Q: An arginine on one of the target's loops faces both an aspartate and another arginine from the binder. The target is a NUMOD4 motif-containing HNH endonuclease from Enterobacterales, possibly just one domain.

Target: MQEHEEWADAFGFEEICEISSLGNVRTKPRIAKNGRKYEQVYLTKVPDRYGYLTVGINRSGKQHRKTIHRLVAKAFCRGSGEIVNHKNGVKTDNRASNLEWCTASENELHAYRTGLKFPPKNTRPGRFHSRFKGFVVATSLETGAEVILEGNTDMVSKGFSQACVSNCLRGKQKSHRGYTFNYLAGNP

Starting 91-residue minibinder: MSAEERLDELVEEGEVDIEEAFELIDLFTEEGMSADEIEDRVEERFQDRMKKNKNLSEEERRELERKLRLIEDVLRYRQGEVSLEEVKKKN

Here is the predicted structure of the unmutated complex.
């Protein structure tokens, strides 16, 4: 049974094109300064290197390649976050009903807050304090969602820079990747 | 240093690794740009460099394209679309 198609302005390209709840992108009809009429056309969907569908949008004489799922999510999905998830795991199924905004997993925070403590108190004071091996909480500025970072390998695997996180923890940098950073509760 | 100044530096000089891509993206983000705006601005700046200099060797052109691709891939990682391991493999 087919889902009803709704149309909205494409975020960042509101004067140029529309995005549909089914993942279609079409241009808006317009008349150029020289009088030429540009008819509505549906844009070709092109998979990128990672298998996500994209469209090319021309703005101010330059082509901008945009992923369809983010355009759909911004137009039709409630909530906000950093990540747009395909609920059924199919990267090319960009219906609004298959997309959701996601934040970092709060369940990982539950496990660490309820049952874990930081390493023992033999931590020396100073800038080379072993707390870089302790748990760090990354908190999203947009959503308040928290991600636990368990050392350098985990930090990098979750896409954070060790140097930038250290700078944030020391107050040298306000944020990194839209997150602020603090040690997990009970660690000064 | 502003994000734009850092972008100019990376376009004109020889190396961008993953850490430098993250740093650049963070600078733009701290200045209030969205991931989409960063992608557009970065792509535009690299395209302008490749057009402006007609004497680019094939090696120089490929290096500019590699830098752009790496920065774009890191943005895709930040948007939850790819893993860091995939970015490393393809770059």

What kind of evidence is there?

A: Every structure and binding outcome here is computed, not measured. Each design makes substitutions in the incumbent, the best binder so far, and is compared with it.

Q: Is serine in place of Asp36, on binder helix 3, likely to gain or lose affinity?

A: Likely to lose a great deal. Asp36 forms a salt bridge with target Lys74, which neutral serine cannot do, and no reliable pose emerges.

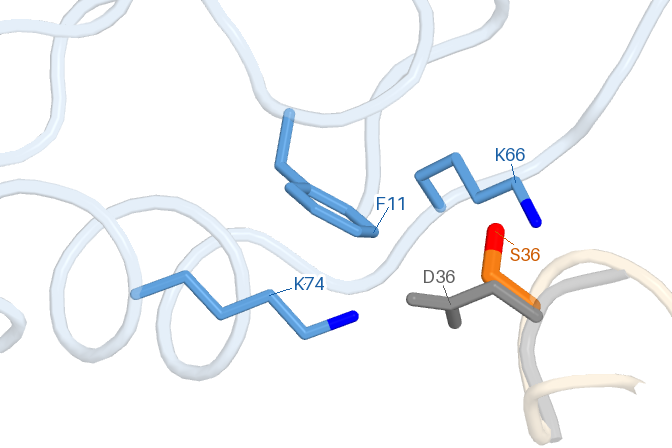
Serine in place of Asp36 near target Lys66 and Lys74, with the old side chain gray, the new orange and target residues blue. Dashes in these pictures mark polar contacts in a single prediction; the text counts only contacts that most of the models share.

Q: How would you classify asparagine in place of Glu39, on the same helix?

A: Enhancing, by prediction, so it becomes the incumbent. Position 39 trades a salt bridge with target Lys66 for a graze against Arg65. The binder shifts and its Glu44 gains a hydrogen bond to target His64, which may outweigh the loss.

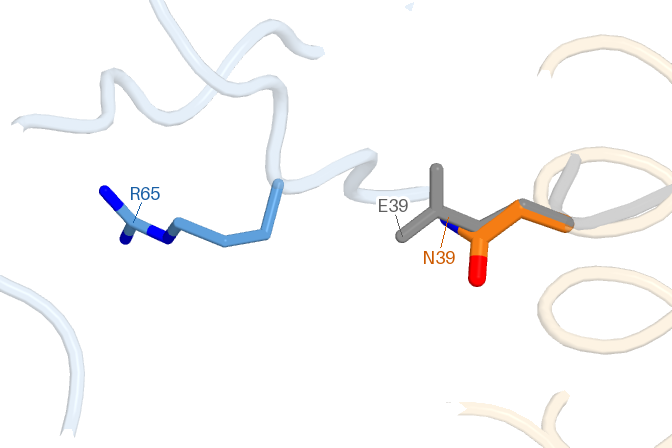
Asparagine in place of Glu39, near target Arg65.

Q: Does tyrosine in place of Asp36, with glutamate in place of Asp40, improve binding?

A: No, predicted binding is far worse. Binder Asp36 now bridges to target Arg70 and Lys74, while Asp40 bridges to Lys66 and rests against His64. The variant has no dependable pose, and either substitution could be responsible.

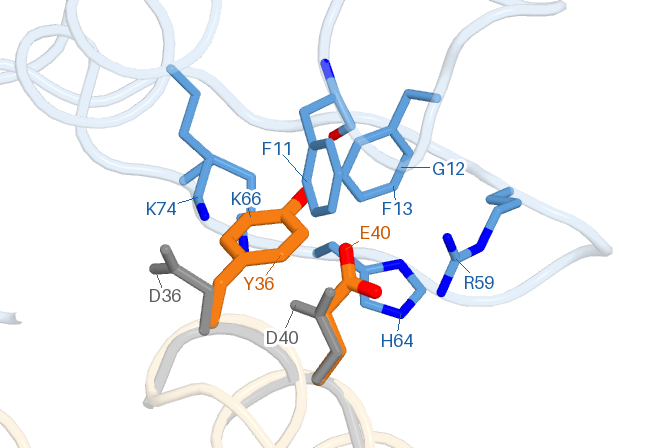
Tyrosine in place of Asp36 and glutamate in place of Asp40, near target His64, Lys66 and Lys74.

Q: Is methionine in place of Gln79, on helix 4, likely to hurt?

A: No, it should help, and it is kept. Both side chains lie against target Arg70, but methionine may suit the arginine's hydrocarbon stem better. The pose also moves, adding a backbone hydrogen bond between binder Lys90 and target Arg49.

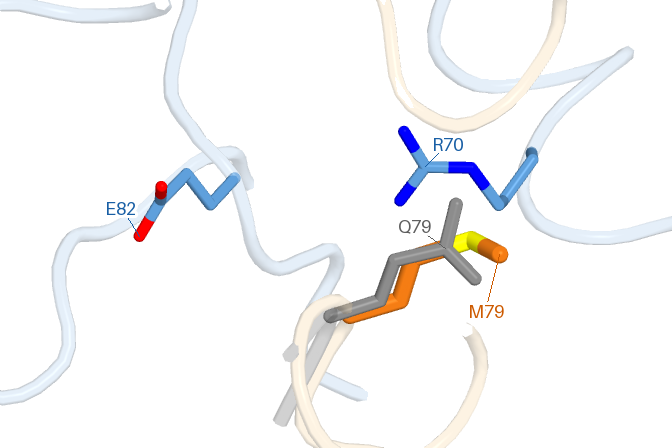
Methionine in place of Gln79, near target Arg70 and Glu82.

Q: What comes of phenylalanine in place of Gly80, with serine in place of Glu81, in the following loop?

A: A large predicted reduction, with no credible pose. Binder Gly80 only brushes target Ile83, while Glu81 hydrogen-bonds to His69 and, through backbone, to Tyr52. The ring may crowd the loop, or serine may fall short of His69.

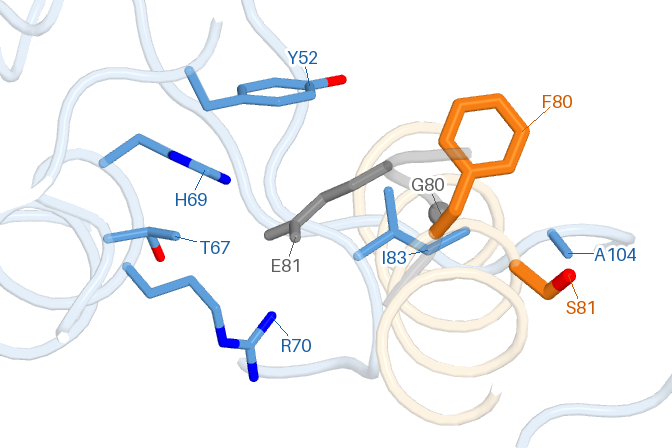
Phenylalanine in place of Gly80 and serine in place of Glu81, near target Tyr52, His69 and Ile83.

Q: Does leucine in place of Gln47, on helix 3, gain or lose affinity?

A: It likely loses heavily. Glutamine hydrogen-bonds to the backbone of target Gln63, whereas nonpolar leucine finds no lasting partner. The binder shifts, and its Asp40, Glu43 and Glu44 lose contacts with target His64 or Arg59.

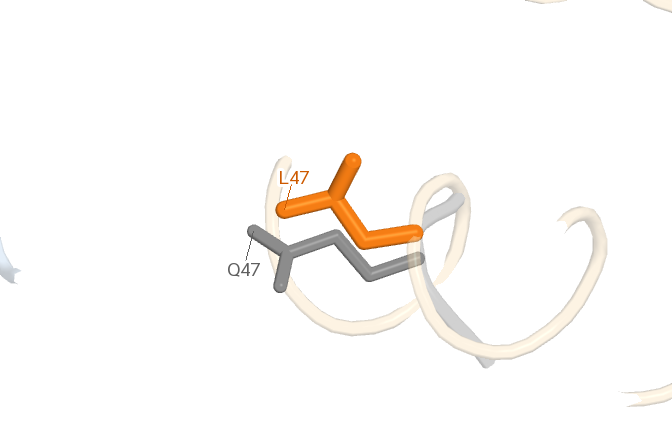
Leucine in place of Gln47, with no target residue near enough to draw.

Q: How does glutamate in place of Asp40 rate alone?

A: Strongly detrimental, as modelled. It keeps the salt bridge to target Lys66 and adds Arg59, but stops resting on His64, and binder Glu43 and Glu44 lose their hydrogen bonds to that histidine. One extra carbon seems enough to unseat the helix.

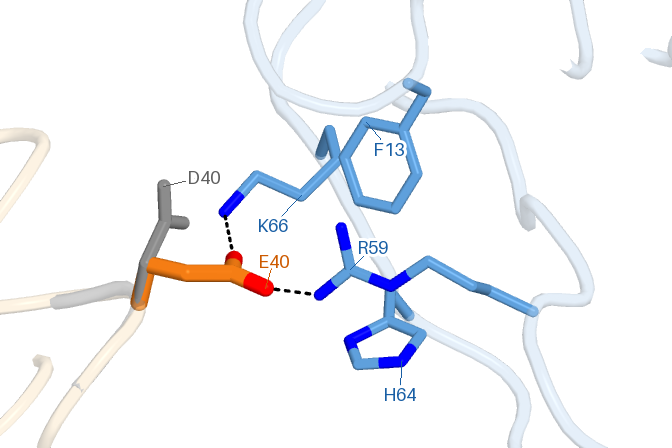
Glutamate in place of Asp40, near target Arg59, His64 and Lys66.

Q: Does glutamate in place of Asp26, with aspartate in place of Glu81, bind better?

A: Yes, predicted binding rises, and both carry forward. On helix 2, Glu26 hydrogen-bonds to target His176, where the shorter aspartate had no stable contact. Binder Asp81 preserves the contacts with target Tyr52 and His69. Either could supply the gain.

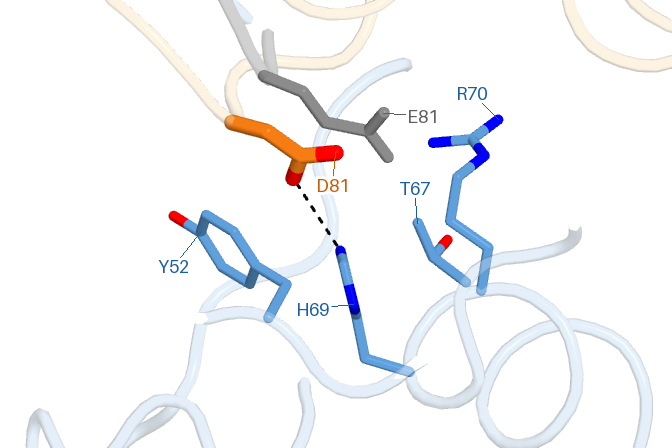
Aspartate in place of Glu81, near target Tyr52 and His69.

Q: Would tyrosine in place of Met79 hurt?

A: Yes, it likely does. The ring settles against target Glu82 instead of Arg70. In the shifted pose, binder Ile18 and Phe22 reach target Leu116, apparently without making up the difference.

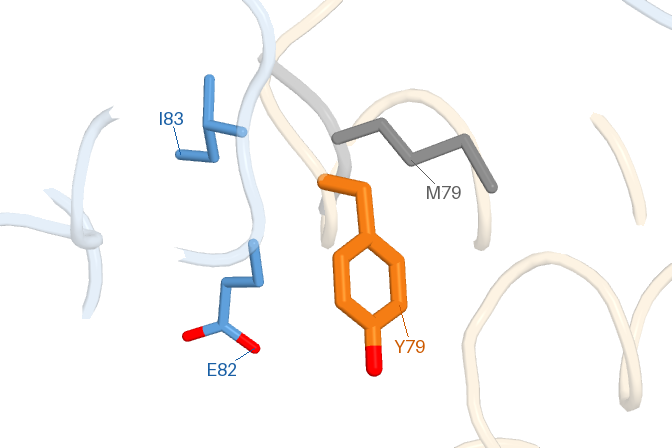
Tyrosine in place of Met79, near target Glu82 and Ile83.

Q: What follows from lysine in place of Arg76, on helix 4, with alanine in place of Glu86, on helix 5?

A: A predicted reduction. Lysine retains the salt bridge to target Asp48, and both new residues lie against target Tyr50 as the pose moves. These contacts do not explain the decline.

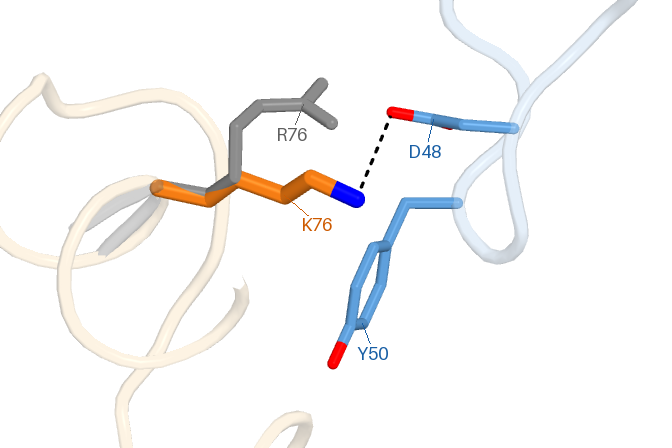
Lysine in place of Arg76, near target Asp48 and Tyr50.

Q: Is tryptophan in place of Phe22, on helix 2, likely to gain or lose affinity?

A: Likely neither, so the incumbent stays. The binder shifts and the larger ring meets target Leu116 instead of Gly159, seemingly an even trade.

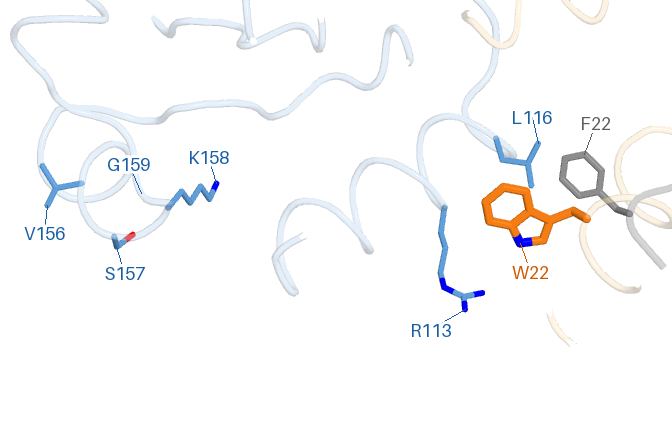
Tryptophan in place of Phe22, near target Leu116 and Gly159.

Q: How would you class phenylalanine in place of Arg76?

A: Severely detrimental, by prediction. The salt bridge to target Asp48 disappears, and the ring only skims that residue and Tyr50. Positive charge appears important here.

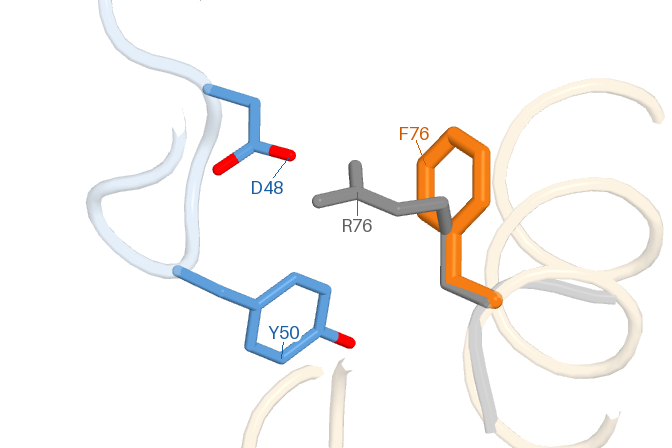
Phenylalanine in place of Arg76, near target Asp48 and Tyr50.

Q: Does leucine in place of Arg78, on helix 4, with glutamine in place of Met79, improve binding?

A: No, it is expected to bind far worse. Leucine removes a positive charge near target Arg177 but hardly reaches Ile83 and Leu109. Glutamine still meets target Arg70, though it undoes an earlier gain. Binder Asp36 also loses its packing against target Lys74. Blame cannot be apportioned.

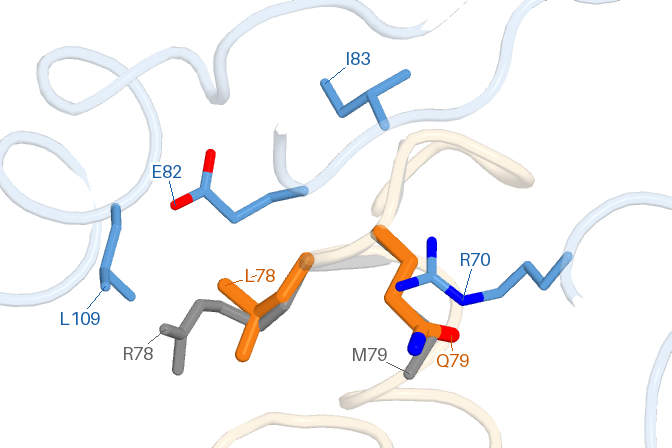
Leucine in place of Arg78 and glutamine in place of Met79, near target Arg70, Ile83 and Leu109.

Q: Is glutamate in place of Asp40, with valine in place of Leu84, likely to hurt?

A: Yes, probably badly. On helix 5, valine loses leucine's contact with target Ser157. Glu40 bridges to target Arg59 and Lys66, but binder Glu44 again lets go of Lys62 and His64. Given its showing alone, Glu40 could account for the drop.

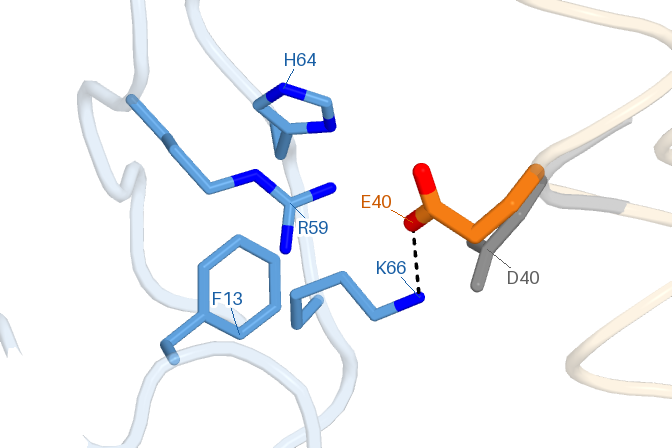
Glutamate in place of Asp40, near target Arg59, His64 and Lys66.

Q: What results from tyrosine in place of Arg78, with asparagine in place of Gly80?

A: A reduction in modelled binding. Asparagine sits more closely against target Ile83 than glycine does, while tyrosine just grazes it. Removing the like-charge pairing with target Arg177 again brings no net benefit, and the contacts leave the cause unclear.

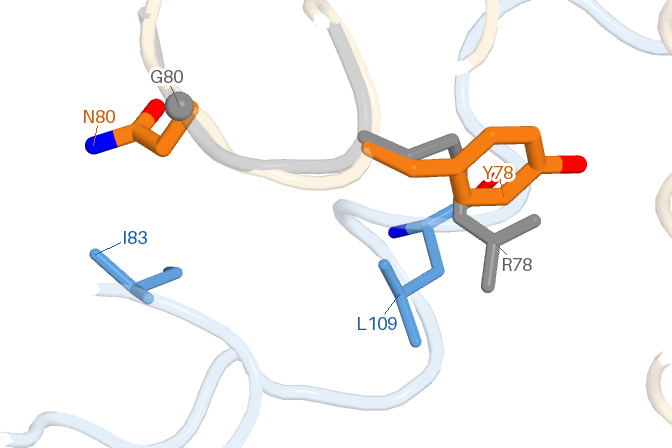
Tyrosine in place of Arg78 and asparagine in place of Gly80, near target Ile83 and Leu109.

Q: Does tyrosine in place of Leu84 gain or lose affinity?

A: Affinity probably holds, and leucine stays. Contact with target Ser157 gives way to a light touch on Phe118, suggesting that the serine contact is dispensable.

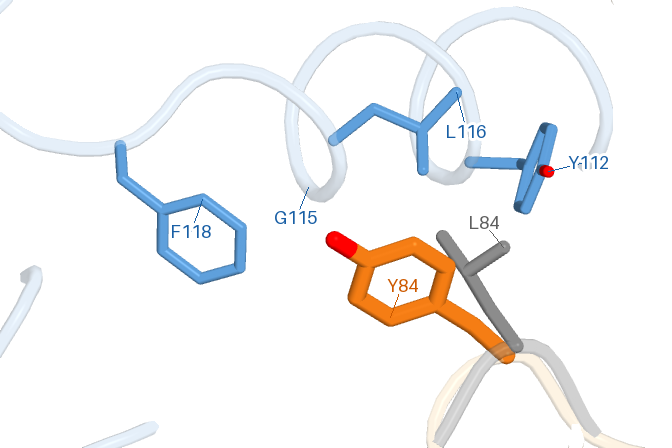
Tyrosine in place of Leu84, near target Leu116 and Phe118.

Q: How does tyrosine in place of Glu26 rate?

A: Neutral, by prediction, so glutamate stays. The hydrogen bond to target His176 goes, but the ring lies against Arg131 and Phe135, and binder Phe22 reaches target Phe132. The new packing may compensate.

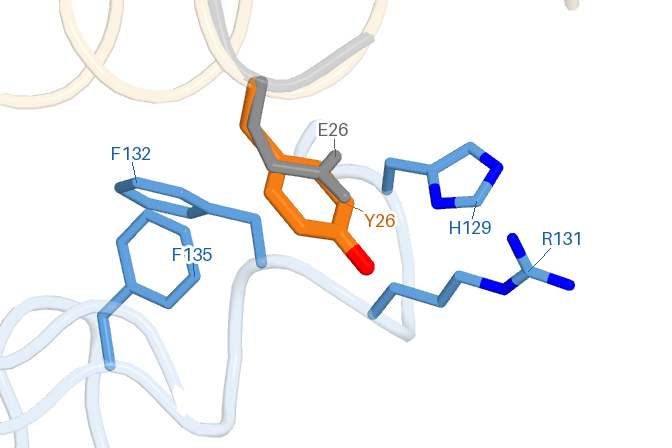
Tyrosine in place of Glu26, near target Arg131, Phe132 and Phe135.

Q: Does asparagine in place of Asp40 bind better?

A: No, predicted binding is worse. Asparagine still rests on target His64, but the salt bridge to Lys66 becomes a hydrogen bond. Its decline is milder than glutamate's, suggesting that both length and charge matter.

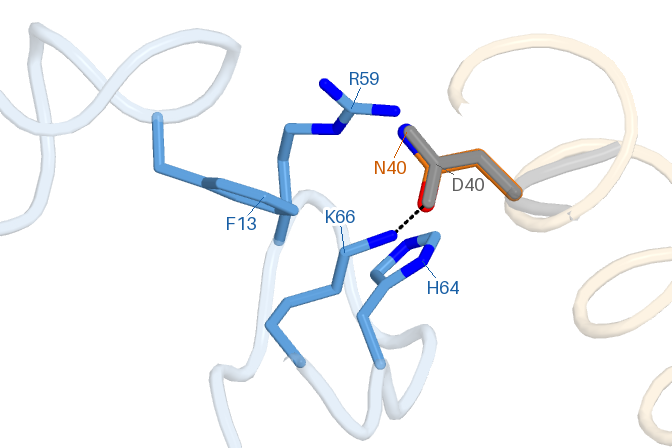
Asparagine in place of Asp40, near target His64 and Lys66.

Q: Which design comes out best?

A: The incumbent with Glu26, Asn39, Met79 and Asp81, predicted to bind far better than the start, with a confidently modelled interface.

Its sequence: MSAEERLDELVEEGEVDIEEAFELIELFTEEGMSADEINDRVEERFQDRMKKNKNLSEEERRELERKLRLIEDVLRYRMGDVSLEEVKKKN

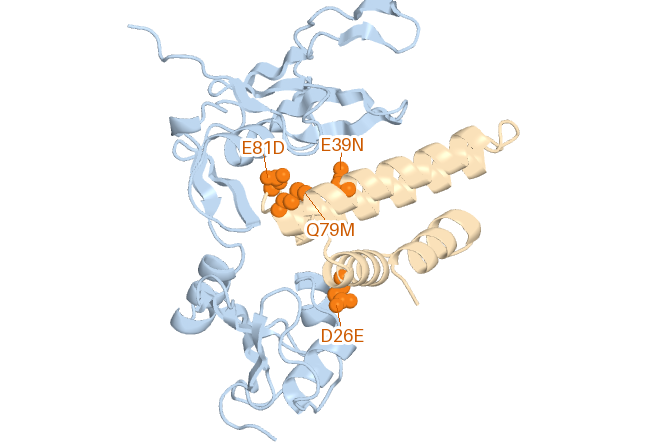
The final complex, target pale blue and binder pale orange, with side chains that differ from the start as orange spheres.

Q: What does this target want from a binder?

A: The predictions favor an acidic, polar helix 3 against the target's basic surface: Asp36 for Arg70 and Lys74, a short acid at 40 for His64 and Lys66, Glu44 for Arg59 and His64, and Gln47 for the Gln63 backbone. At binder position 39, asparagine beats glutamate.

On helix 4 they favor Arg76 opposite target Asp48 and flexible, nonpolar Met79 against target Arg70. Binder Asp73, never varied, holds target Arg49 and Tyr50. In the loop, the best design retains Gly80 and an acid at 81 for target Tyr52 and His69.

Binder positions 22, 26 and 84 tolerate large aromatics without predicted gain. The changes to avoid are removing the charge at 36 or 76, lengthening or neutralizing Asp40, putting leucine at 47 and putting tyrosine at 79.